Mutating a nanobody against an Actinomycetota globin

The target is a globin from Actinomycetota, possibly a single domain of the protein.

Target sequence: MKQPSENQESAPGSLHELVGNQWFVDLVERFYQGIESDPLLRPMYPEDLTDSKKWLTLFLQQYWGGQHKYQELRGHPQLRMRHMPFEISSAESIAWMKHMTFAVKQGELPLEIEENVLEYFAKTAEHMINKNETGLIL

Starting nanobody, numbered sequentially along the chain like the target: EVQLVESGGGLVQAGGSLRLFCAASGFTFSDDFMAWLRQAPGKRREWVALISDSGTKFYADSVKDRFTISRDNAKNTVSLQMNSLKPEDTAIYFCARVDARFQFLWGQGTQVTVSS

Folding the sequences together gives this model.
């Protein structure tokens, strides 16, 4: 057995392979628990959060290398955009990012992987303001 | 009392550099997210850079690789190093804090003007 401790361990091909479906369910639940208690963000979401949680979970599972169930049920993510009647403020975007950061950090990822996941969400939060693309976040 | 005070703004030529500072008084940063935002005339306030309580940094696409946010919790300061400045970076720059209870505090802002 030659030098297994000196060789880089084989990494999963995707985050989904590393953490599985349930990790994303738990992430989304933690995130929405924060949203429910935030008077700035809560009004931006429907009264019933069931569909919001469902679609975000399926999207993230697919984005990170899981099943293509989101596309099967809702169509290609880039083709399904929601128009907002109003612009999202920088305060709402920063609050959104803080809630998501808390939710991700409770997920016990290795540090380098955690940083990559948070970078993705930071770009999402920035797009909320700069491109008015909200269908996947709300 | 609890305040954020920005400094380091001014007039600079395109391609130049400028460093902004934000000093906190009346509280300690340690659990707070800190941010830099900017507002150009006639435009809405936009997110520029964000730094988490653990020091993880995030940037808007328009400033990535040109701007660097940093925090020094011991000195209760956050800074923004701005390199390769463009006229489009002209704005009032605001420091912001989001505390553990998700309450926002804003500074008064500092003007940055980039001449061509």
């Amino acid at each position: 057995m030659k030098q297994p401790s000196e060789n880089q361990e084989s990494a999963p091909g995707s985050l989904h392979e590393l953490v599985g479906n349930q990790w994303f369910v738990d992430l989304v639940e933690r995130f929405y628990q924060g949203i429910e208690s935030d008077p700035l963000l809560r009004p931006m979401y429907p009264e019933d959060l069931t569909d919001s949680k469902k679609w975000l979970t399926l999207f993230l599972q697919q984005y990170w290398g899981g099943q293509h169930k989101y596309q099967e049920l809702r169509g290609h993510p880039q083709l399904r955009m929601r128009h907002m009647p109003f612009e999202i403020s920088s305060a709402e975007s920063i609050a959104w990012m803080k809630h998501m950061t808390f939710a991700v950090k409770q997920g016990e990822l290795p540090l380098e992987i955690e940083e990559n996941v948070l970078e993705y969400f930071a770009k999402t939060a920035e797009h909320m303001i700069n491109k008015n693309e909200t269908g996947l976040i709300l | 009392e609890v305040q954020l005070v920005e400094s380091g703004g001014g007039l600079v030529q395109a391609g130049g550099s400028l460093r902004l500072f934000c000093a906190a008084s009346g509280f300690t940063f340690s659990d707070d997210f800190m941010a830099w935002l900017r507002q150009a005339p006639g435009k809405r306030r936009e997110w520029v850079a964000l730094i988490s309580d653990s020091g993880t940094k995030f940037y808007a696409d328009s400033v990535k690789d040109r701007f660097t946010i940093s925090r020094d919790n011991a000195k209760n300061t956050v800074s923004l190093q701005m390199n390769s400045l463009k006229p489009e970076d002209t704005a009032i720059y605001f420091c912001a804090r989001v505390d553990a209870r998700f309450q926002f505090l804003w500074g008064q802002g500092t003007q940055v003007t980039v001449s061509s």

Every structure and every change in binding described here comes from prediction, not from measurement.

1. Is Asp53→Glu, in the binder's CDR2, predicted to sacrifice binding strength? Result: No, predicted strength improves. Asp53 has no steady contact with the target, whereas Glu53 forms a salt bridge with the target's Lys98. The extra methylene probably brings the same negative charge within reach of the lysine. Elsewhere, binder Leu50 gains contact with target Ile94, and binder Asp61 gains a backbone hydrogen bond with target Glu126. Glu53 is carried forward in the running best.

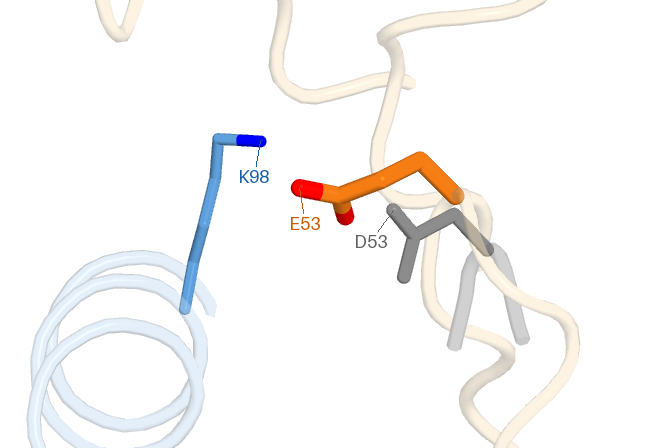
Asp53→Glu beside target Lys98, with the old side chain in gray, the new one in orange and the target's residues in blue. These views use one predicted model apiece and draw its polar contacts as dashes; only those that persist from model to model count as bonds in the text.

2. Is Phe58→Tyr, in CDR2, expected to increase the affinity of the binder for the target? Result: No; a large decrease is expected. Phe58 rests against the target's Met97, Leu118 and Ala122, a nonpolar patch, and with tyrosine the complex can no longer be modelled with confidence. The patch may suit the plain ring so closely that an added hydroxyl finds neither room nor a partner. Phe58 stays.

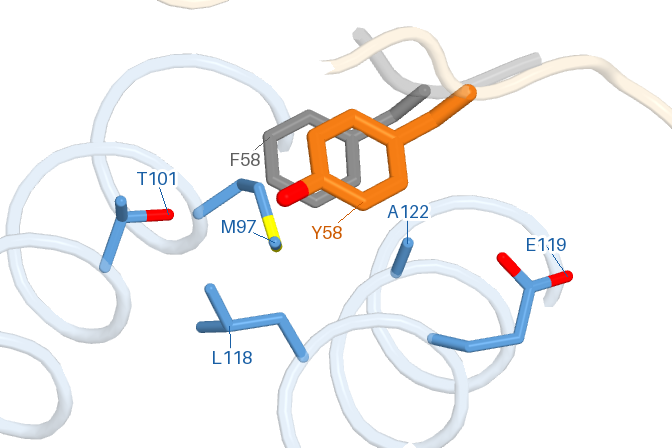
Phe58→Tyr among target Met97, Thr101, Leu118, Glu119 and Ala122.

3. Is Leu50→Tyr, in CDR2, favourable or unfavourable for predicted binding? Result: Strongly unfavourable. Leu50 lies against the target's Ile94 and Met97, where its compact, nonpolar side chain matches its neighbours. The tyrosine variant yields no reliable binding pose. A plausible reading is that a long, rigid ring with a polar tip crowds this space, and the running best keeps its leucine.

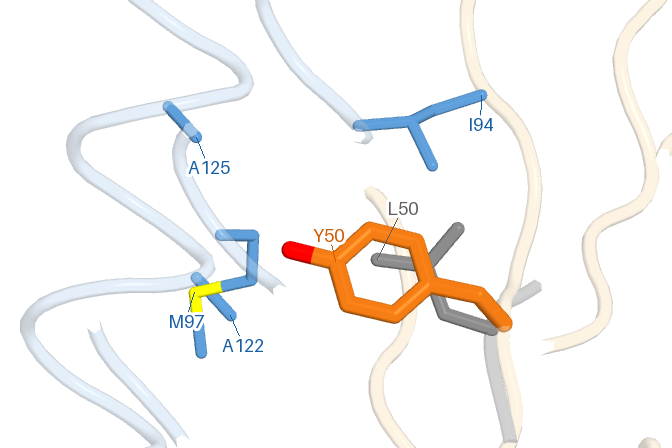
Leu50→Tyr with target Ile94, Met97, Ala122 and Ala125.

4. Does Ser52→Thr, in CDR2, cost binding strength in the prediction? Result: Yes, a great deal of it. Ser52 only grazes the target's Thr101, yet one added methyl group leaves the binder without a dependable placement. So faint a contact does not explain the loss, though a branched side chain might disturb the shape of the loop. The mutation is dropped.

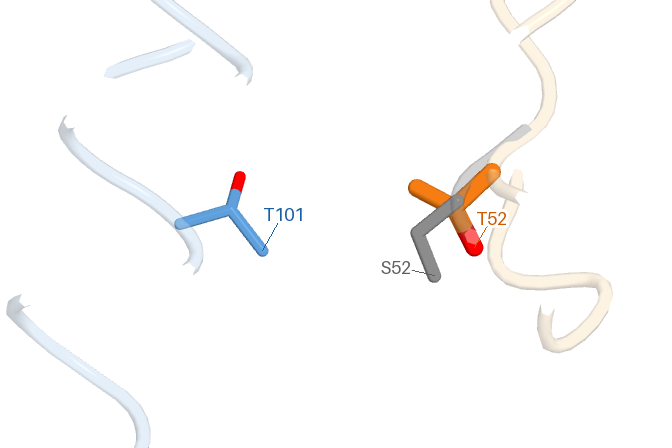
Ser52→Thr next to target Thr101.

5. Should we expect Gln103→Leu, in CDR3, to raise affinity? Result: No; a steep fall is expected. Gln103 just brushes Pro39, in a loop of the target. Leucine is a chemically reasonable neighbour for proline, but this variant has no trustworthy modelled complex, and the contacts offer no reason why. Gln103 is retained.

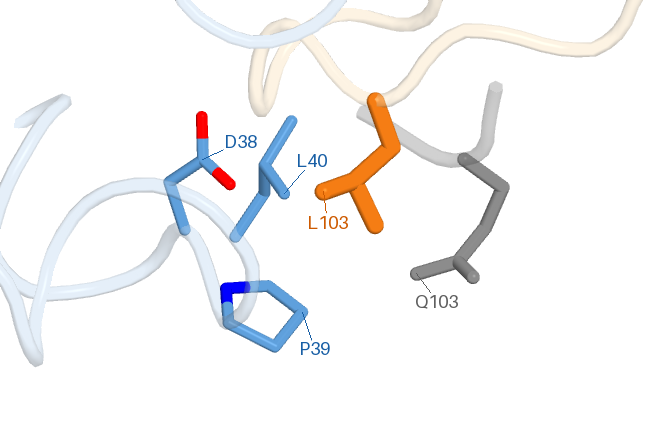
Gln103→Leu, laid onto the earlier design's pose, near target Asp38, Pro39 and Leu40.

6. How would you call Phe102→Leu, in CDR3: favourable or unfavourable for modelled binding? Result: Very unfavourable. The binder's Phe102 lies against the target's Asp38, Lys98 and His99, and with leucine the binding pose becomes uncertain. These neighbours are polar or charged. Leucine presumably gives up the ring's broad contact while offering them no hydrogen bond in exchange. The running best is unchanged.

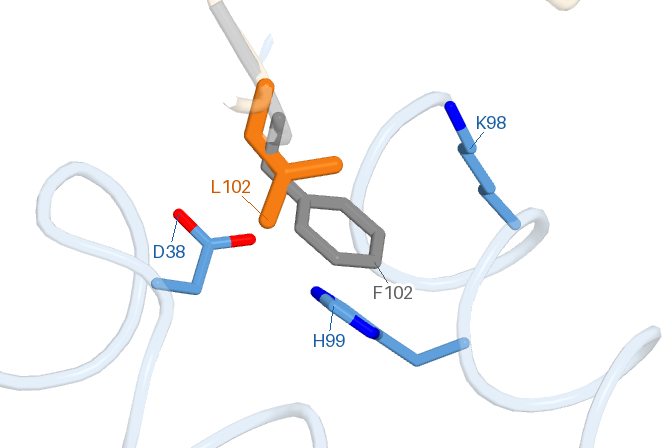
Phe102→Leu in the binder, with target Asp38, Lys98 and His99.

7. Does Phe58→Met, in CDR2, give up any predicted binding strength? Result: Yes, and the sacrifice is large. In place of the ring's fit against target Met97, Leu118 and Ala122, there is no convincing arrangement of the two proteins. Methionine is nonpolar too, but it is slimmer and more flexible. Together with round 2, this suggests that the patch wants the particular shape of phenylalanine, which remains.

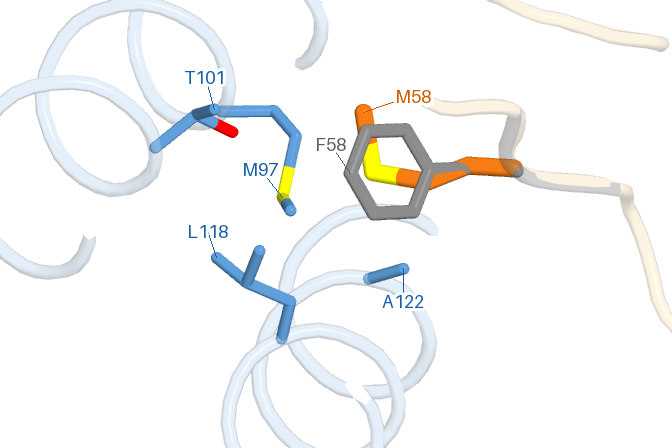
Phe58→Met, laid onto the earlier design's pose, with target Met97, Thr101, Leu118 and Ala122.

8. Is Ser54→Phe, in CDR2, expected to increase affinity for the target? Result: Yes, a large increase is expected. In the running best, Ser54 hardly reaches the target's Lys105, whereas Phe54 settles against target Thr101, Phe102 and Lys105. The ring probably covers helix surface that serine leaves open, including the hydrocarbon stem of the lysine. Meanwhile, binder Phe33 trades target Thr101 for Ile94, and the binder's own Phe102 picks up target Ser37. Phe54 joins Glu53 in the running best.

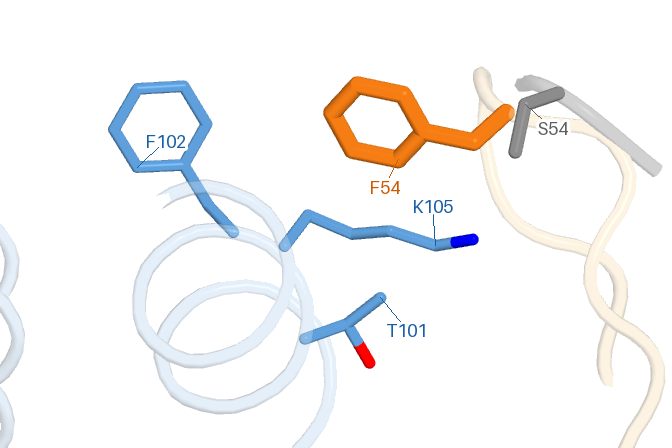
Ser54→Phe against target Thr101, Phe102 and Lys105.

9. Is Thr56→Gln, in CDR2, favourable or unfavourable in the prediction? Result: Neither; it looks neutral. Thr56 makes a hydrogen bond with the target's Lys105. The longer Gln56 instead leans on target Lys105 and Leu118 and hydrogen-bonds to Glu114, while binder Phe104 loses touch with target Leu40. The gains and losses seem to cancel, so a new contact need not mean a better design. Thr56 is kept.

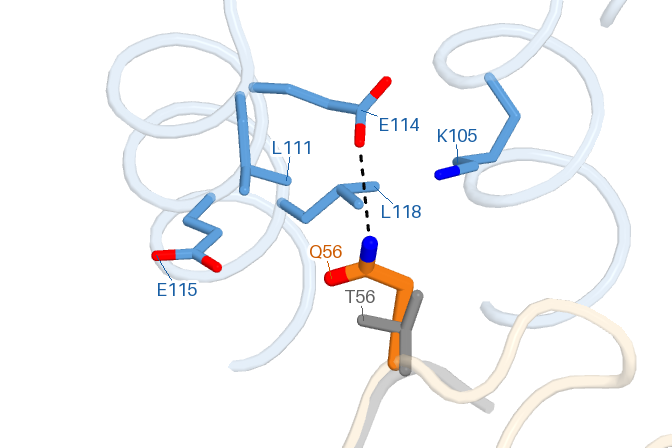
Thr56→Gln with target Lys105, Leu111, Glu114, Glu115 and Leu118.

10. Is binding strength predicted to suffer from Asp99→Gln, in CDR3? Result: Yes, severely. Asp99 makes only a glancing contact with the target's Lys98, but the glutamine variant cannot be placed on the target with any assurance. The mutation both removes a charge and lengthens the side chain, and this round cannot separate the two effects. Asp99 stays.

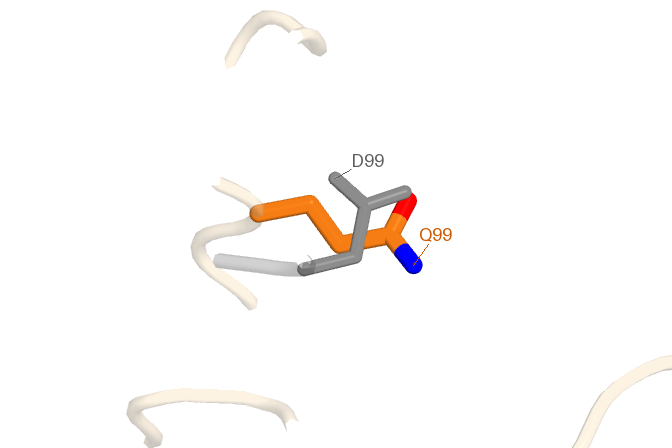
Asp99→Gln, with no target residue close enough to be drawn.

11. Would Ala35→Arg, in CDR1, be expected to strengthen binding? Result: No; much weaker binding is expected. Ala35 sits at the edge of contact with the target's Ile94, and arginine there leaves no well-defined complex. Several nonpolar binder side chains already gather around Ile94, so a long, charged one probably has no room and would be costly to bury. The alanine is retained.

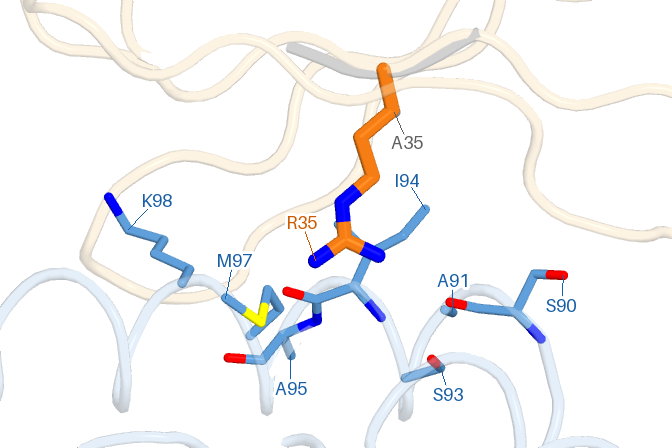
Ala35→Arg, laid onto the earlier design's pose, with target Ser90, Ala91, Ser93, Ile94, Ala95, Met97 and Lys98.

12. Which way does Asp99→Glu, in CDR3, move predicted binding: favourably or unfavourably? Result: Unfavourably, by a wide margin. Like aspartate, Glu99 only skims the target's Lys98. Binder Asp61 gains a salt bridge with target Lys123, but binder Phe104 comes away from target Leu40 and Ala95. Keeping the charge is therefore not enough. Both this mutation and the one in round 10 lengthen the side chain, which suggests that the short aspartate helps hold CDR3 in shape. It remains in the running best.

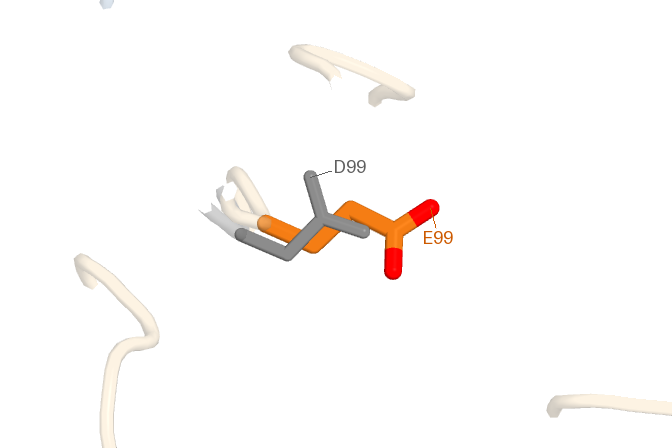
Asp99→Glu, with no target residue near enough to appear.

13. Does Phe102→Asn, in CDR3, sacrifice binding strength in the model? Result: No, modelled strength improves. The binder's Phe102 lies against target Ser37, Asp38, Lys98 and His99. Asn102 keeps the contact with Asp38 and makes hydrogen bonds to Lys98 and the backbone of Ser37. An amide can both donate and accept hydrogen bonds, which may be why it suits this polar site where the leucine of round 6 does not. Elsewhere, binder Asp61 gains a salt bridge with target Lys123, and binder Glu53 loses its bridge with target Lys98. Asn102 is carried forward alongside Glu53 and Phe54.

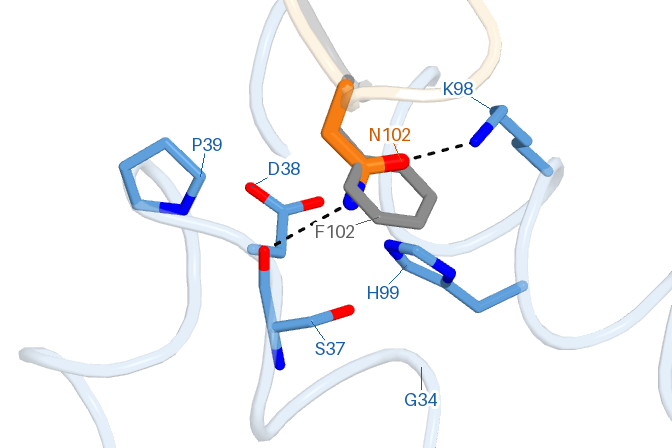
Phe102→Asn in the binder, among target Gly34, Ser37, Asp38, Pro39, Lys98 and His99.

14. Is an increase in affinity expected from Asp31→Asn, in CDR1? Result: No; little or no change is expected. Neither side chain makes a lasting contact with the target. Removing a charge that has no partner across the interface appears to matter little here, and the running best keeps Asp31.

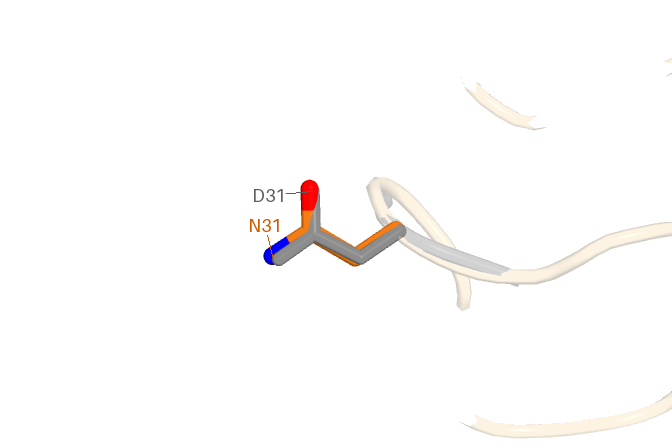
Asp31→Asn, with no target residue within drawing distance.

15. Is Phe104→Leu, in CDR3, predicted to be favourable or unfavourable? Result: Strongly unfavourable. Phe104 spans the target's Leu40, Ala91, Ile94 and Ala95, whereas Leu104 reaches only Ala91. Binder Asn102 also loses its hydrogen bond to the backbone of target Ser37. Binder Phe33 and Leu50 gain contacts with target Thr101 and Ile94, respectively, but these do not compensate. Leucine seems too small to cover this nonpolar site, so Phe104 stays.

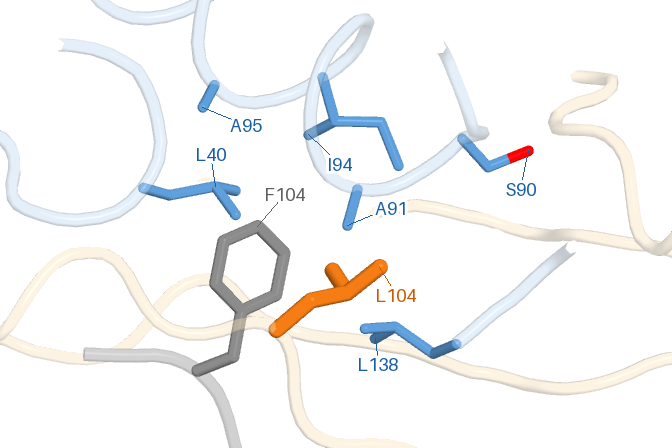
Phe104→Leu with target Leu40, Ser90, Ala91, Ile94, Ala95 and Leu138.

16. Is any predicted strength lost with Arg101→Asn, in CDR3? Result: No, predicted strength is about preserved. The binder's Arg101 has no consistent partner on the target, and neither does Asn101. Even a large change in size and charge goes almost unnoticed, probably because this side chain lies outside the interface. The mutation is not adopted.

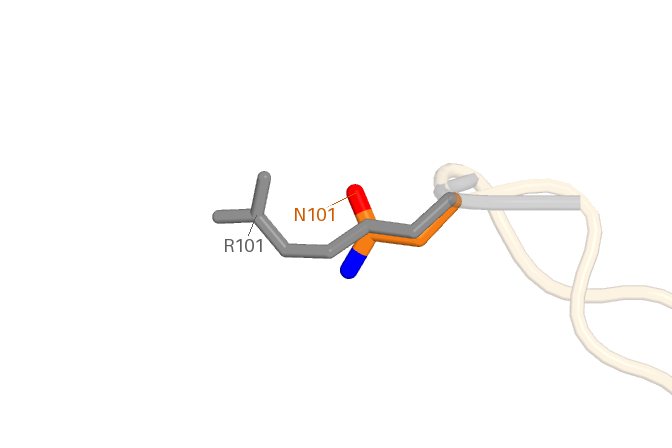
Arg101→Asn, with no target residue close enough to show.

17. Is Phe54→Tyr, in CDR2, expected to increase affinity? Result: No; it is expected to stay about the same. Phe54 now rests on the target's Phe102 and Lys105, while Tyr54 rests on Thr101 and Lys105. Binder Asp61 also loses its salt bridge with target Lys123. Either ring appears able to cover this surface, and the hydroxyl that position 58 does not tolerate makes little difference here. Phe54 is kept.

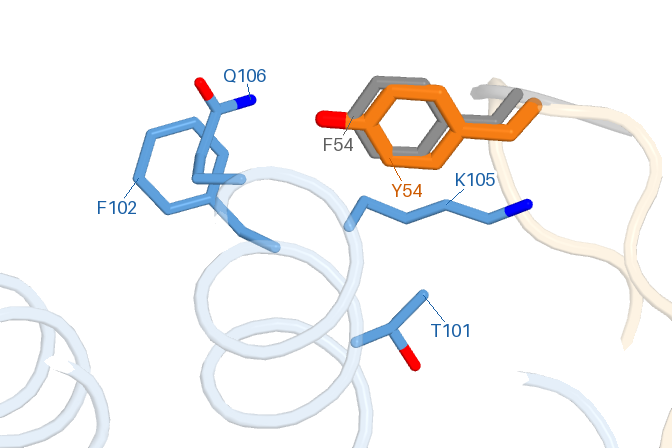
Phe54→Tyr beside target Thr101, Phe102, Lys105 and Gln106.

18. Is Ala100→Gln, in CDR3, favourable or unfavourable for computed binding? Result: Neither; it appears neutral. Ala100 is only marginally in touch with the target's Lys98, and Gln100 finds no steady partner at all. The longer side chain is probably left in solvent, with little gained or lost. Ala100 remains.

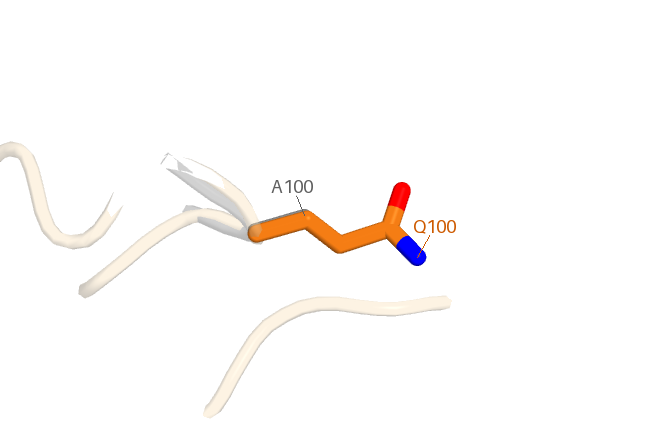
Ala100→Gln, with no target residue lying close enough to be drawn.

The best design overall is the one from round 13, carrying Asp53→Glu, Ser54→Phe and Phe102→Asn. It is predicted to bind far better than the starting nanobody, and its interface is modelled with confidence.

Final sequence: EVQLVESGGGLVQAGGSLRLFCAASGFTFSDDFMAWLRQAPGKRREWVALISEFGTKFYADSVKDRFTISRDNAKNTVSLQMNSLKPEDTAIYFCARVDARNQFLWGQGTQVTVSS

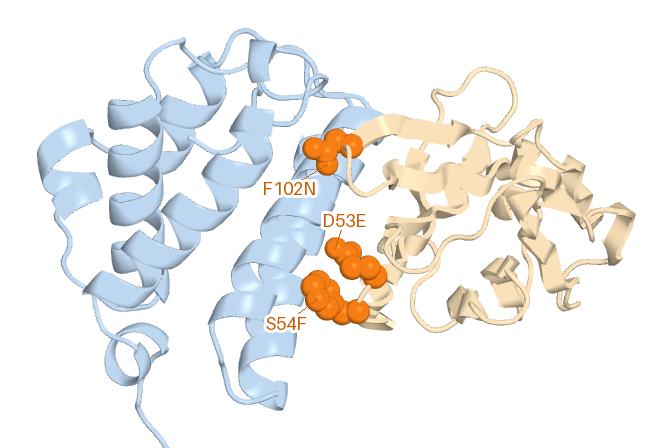
The whole final complex, with the target in pale blue, the binder in pale orange and the side chains that differ from the start as orange spheres.

What does this target want from a binder? The predictions favour a closely fitted nonpolar core around the target's Ile94 and Met97, supplied by binder Phe33, Ala35, Leu37, Trp47 and Leu50. They also favour phenylalanine at binder position 104, over target Leu40, Ala91, Ile94 and Ala95, and at position 58, over target Met97, Leu118 and Ala122. An aromatic ring at position 54, beside target Lys105, gives the largest predicted gain, and phenylalanine and tyrosine serve about equally well.

Around that core, the predictions favour polar partners. Asparagine at binder position 102 hydrogen-bonds to target Ser37 and Lys98, and binder Thr56 to target Lys105. The framework's Asp61 and Lys64 pair with target Lys123 and Glu119, although these binder positions are never mutated to test them. Glutamate at position 53 helps when introduced, but its salt bridge is absent from the final model, so its continuing value is uncertain.

The predictions argue against tyrosine at binder positions 50 and 58, methionine at 58, arginine at 35, and leucine at 102, 103 or 104. They also warn against lengthening Asp99 or branching Ser52, which matter despite their faint contact with the target. Positions 31, 56, 100 and 101 accept the mutations tried, with no clear predicted benefit.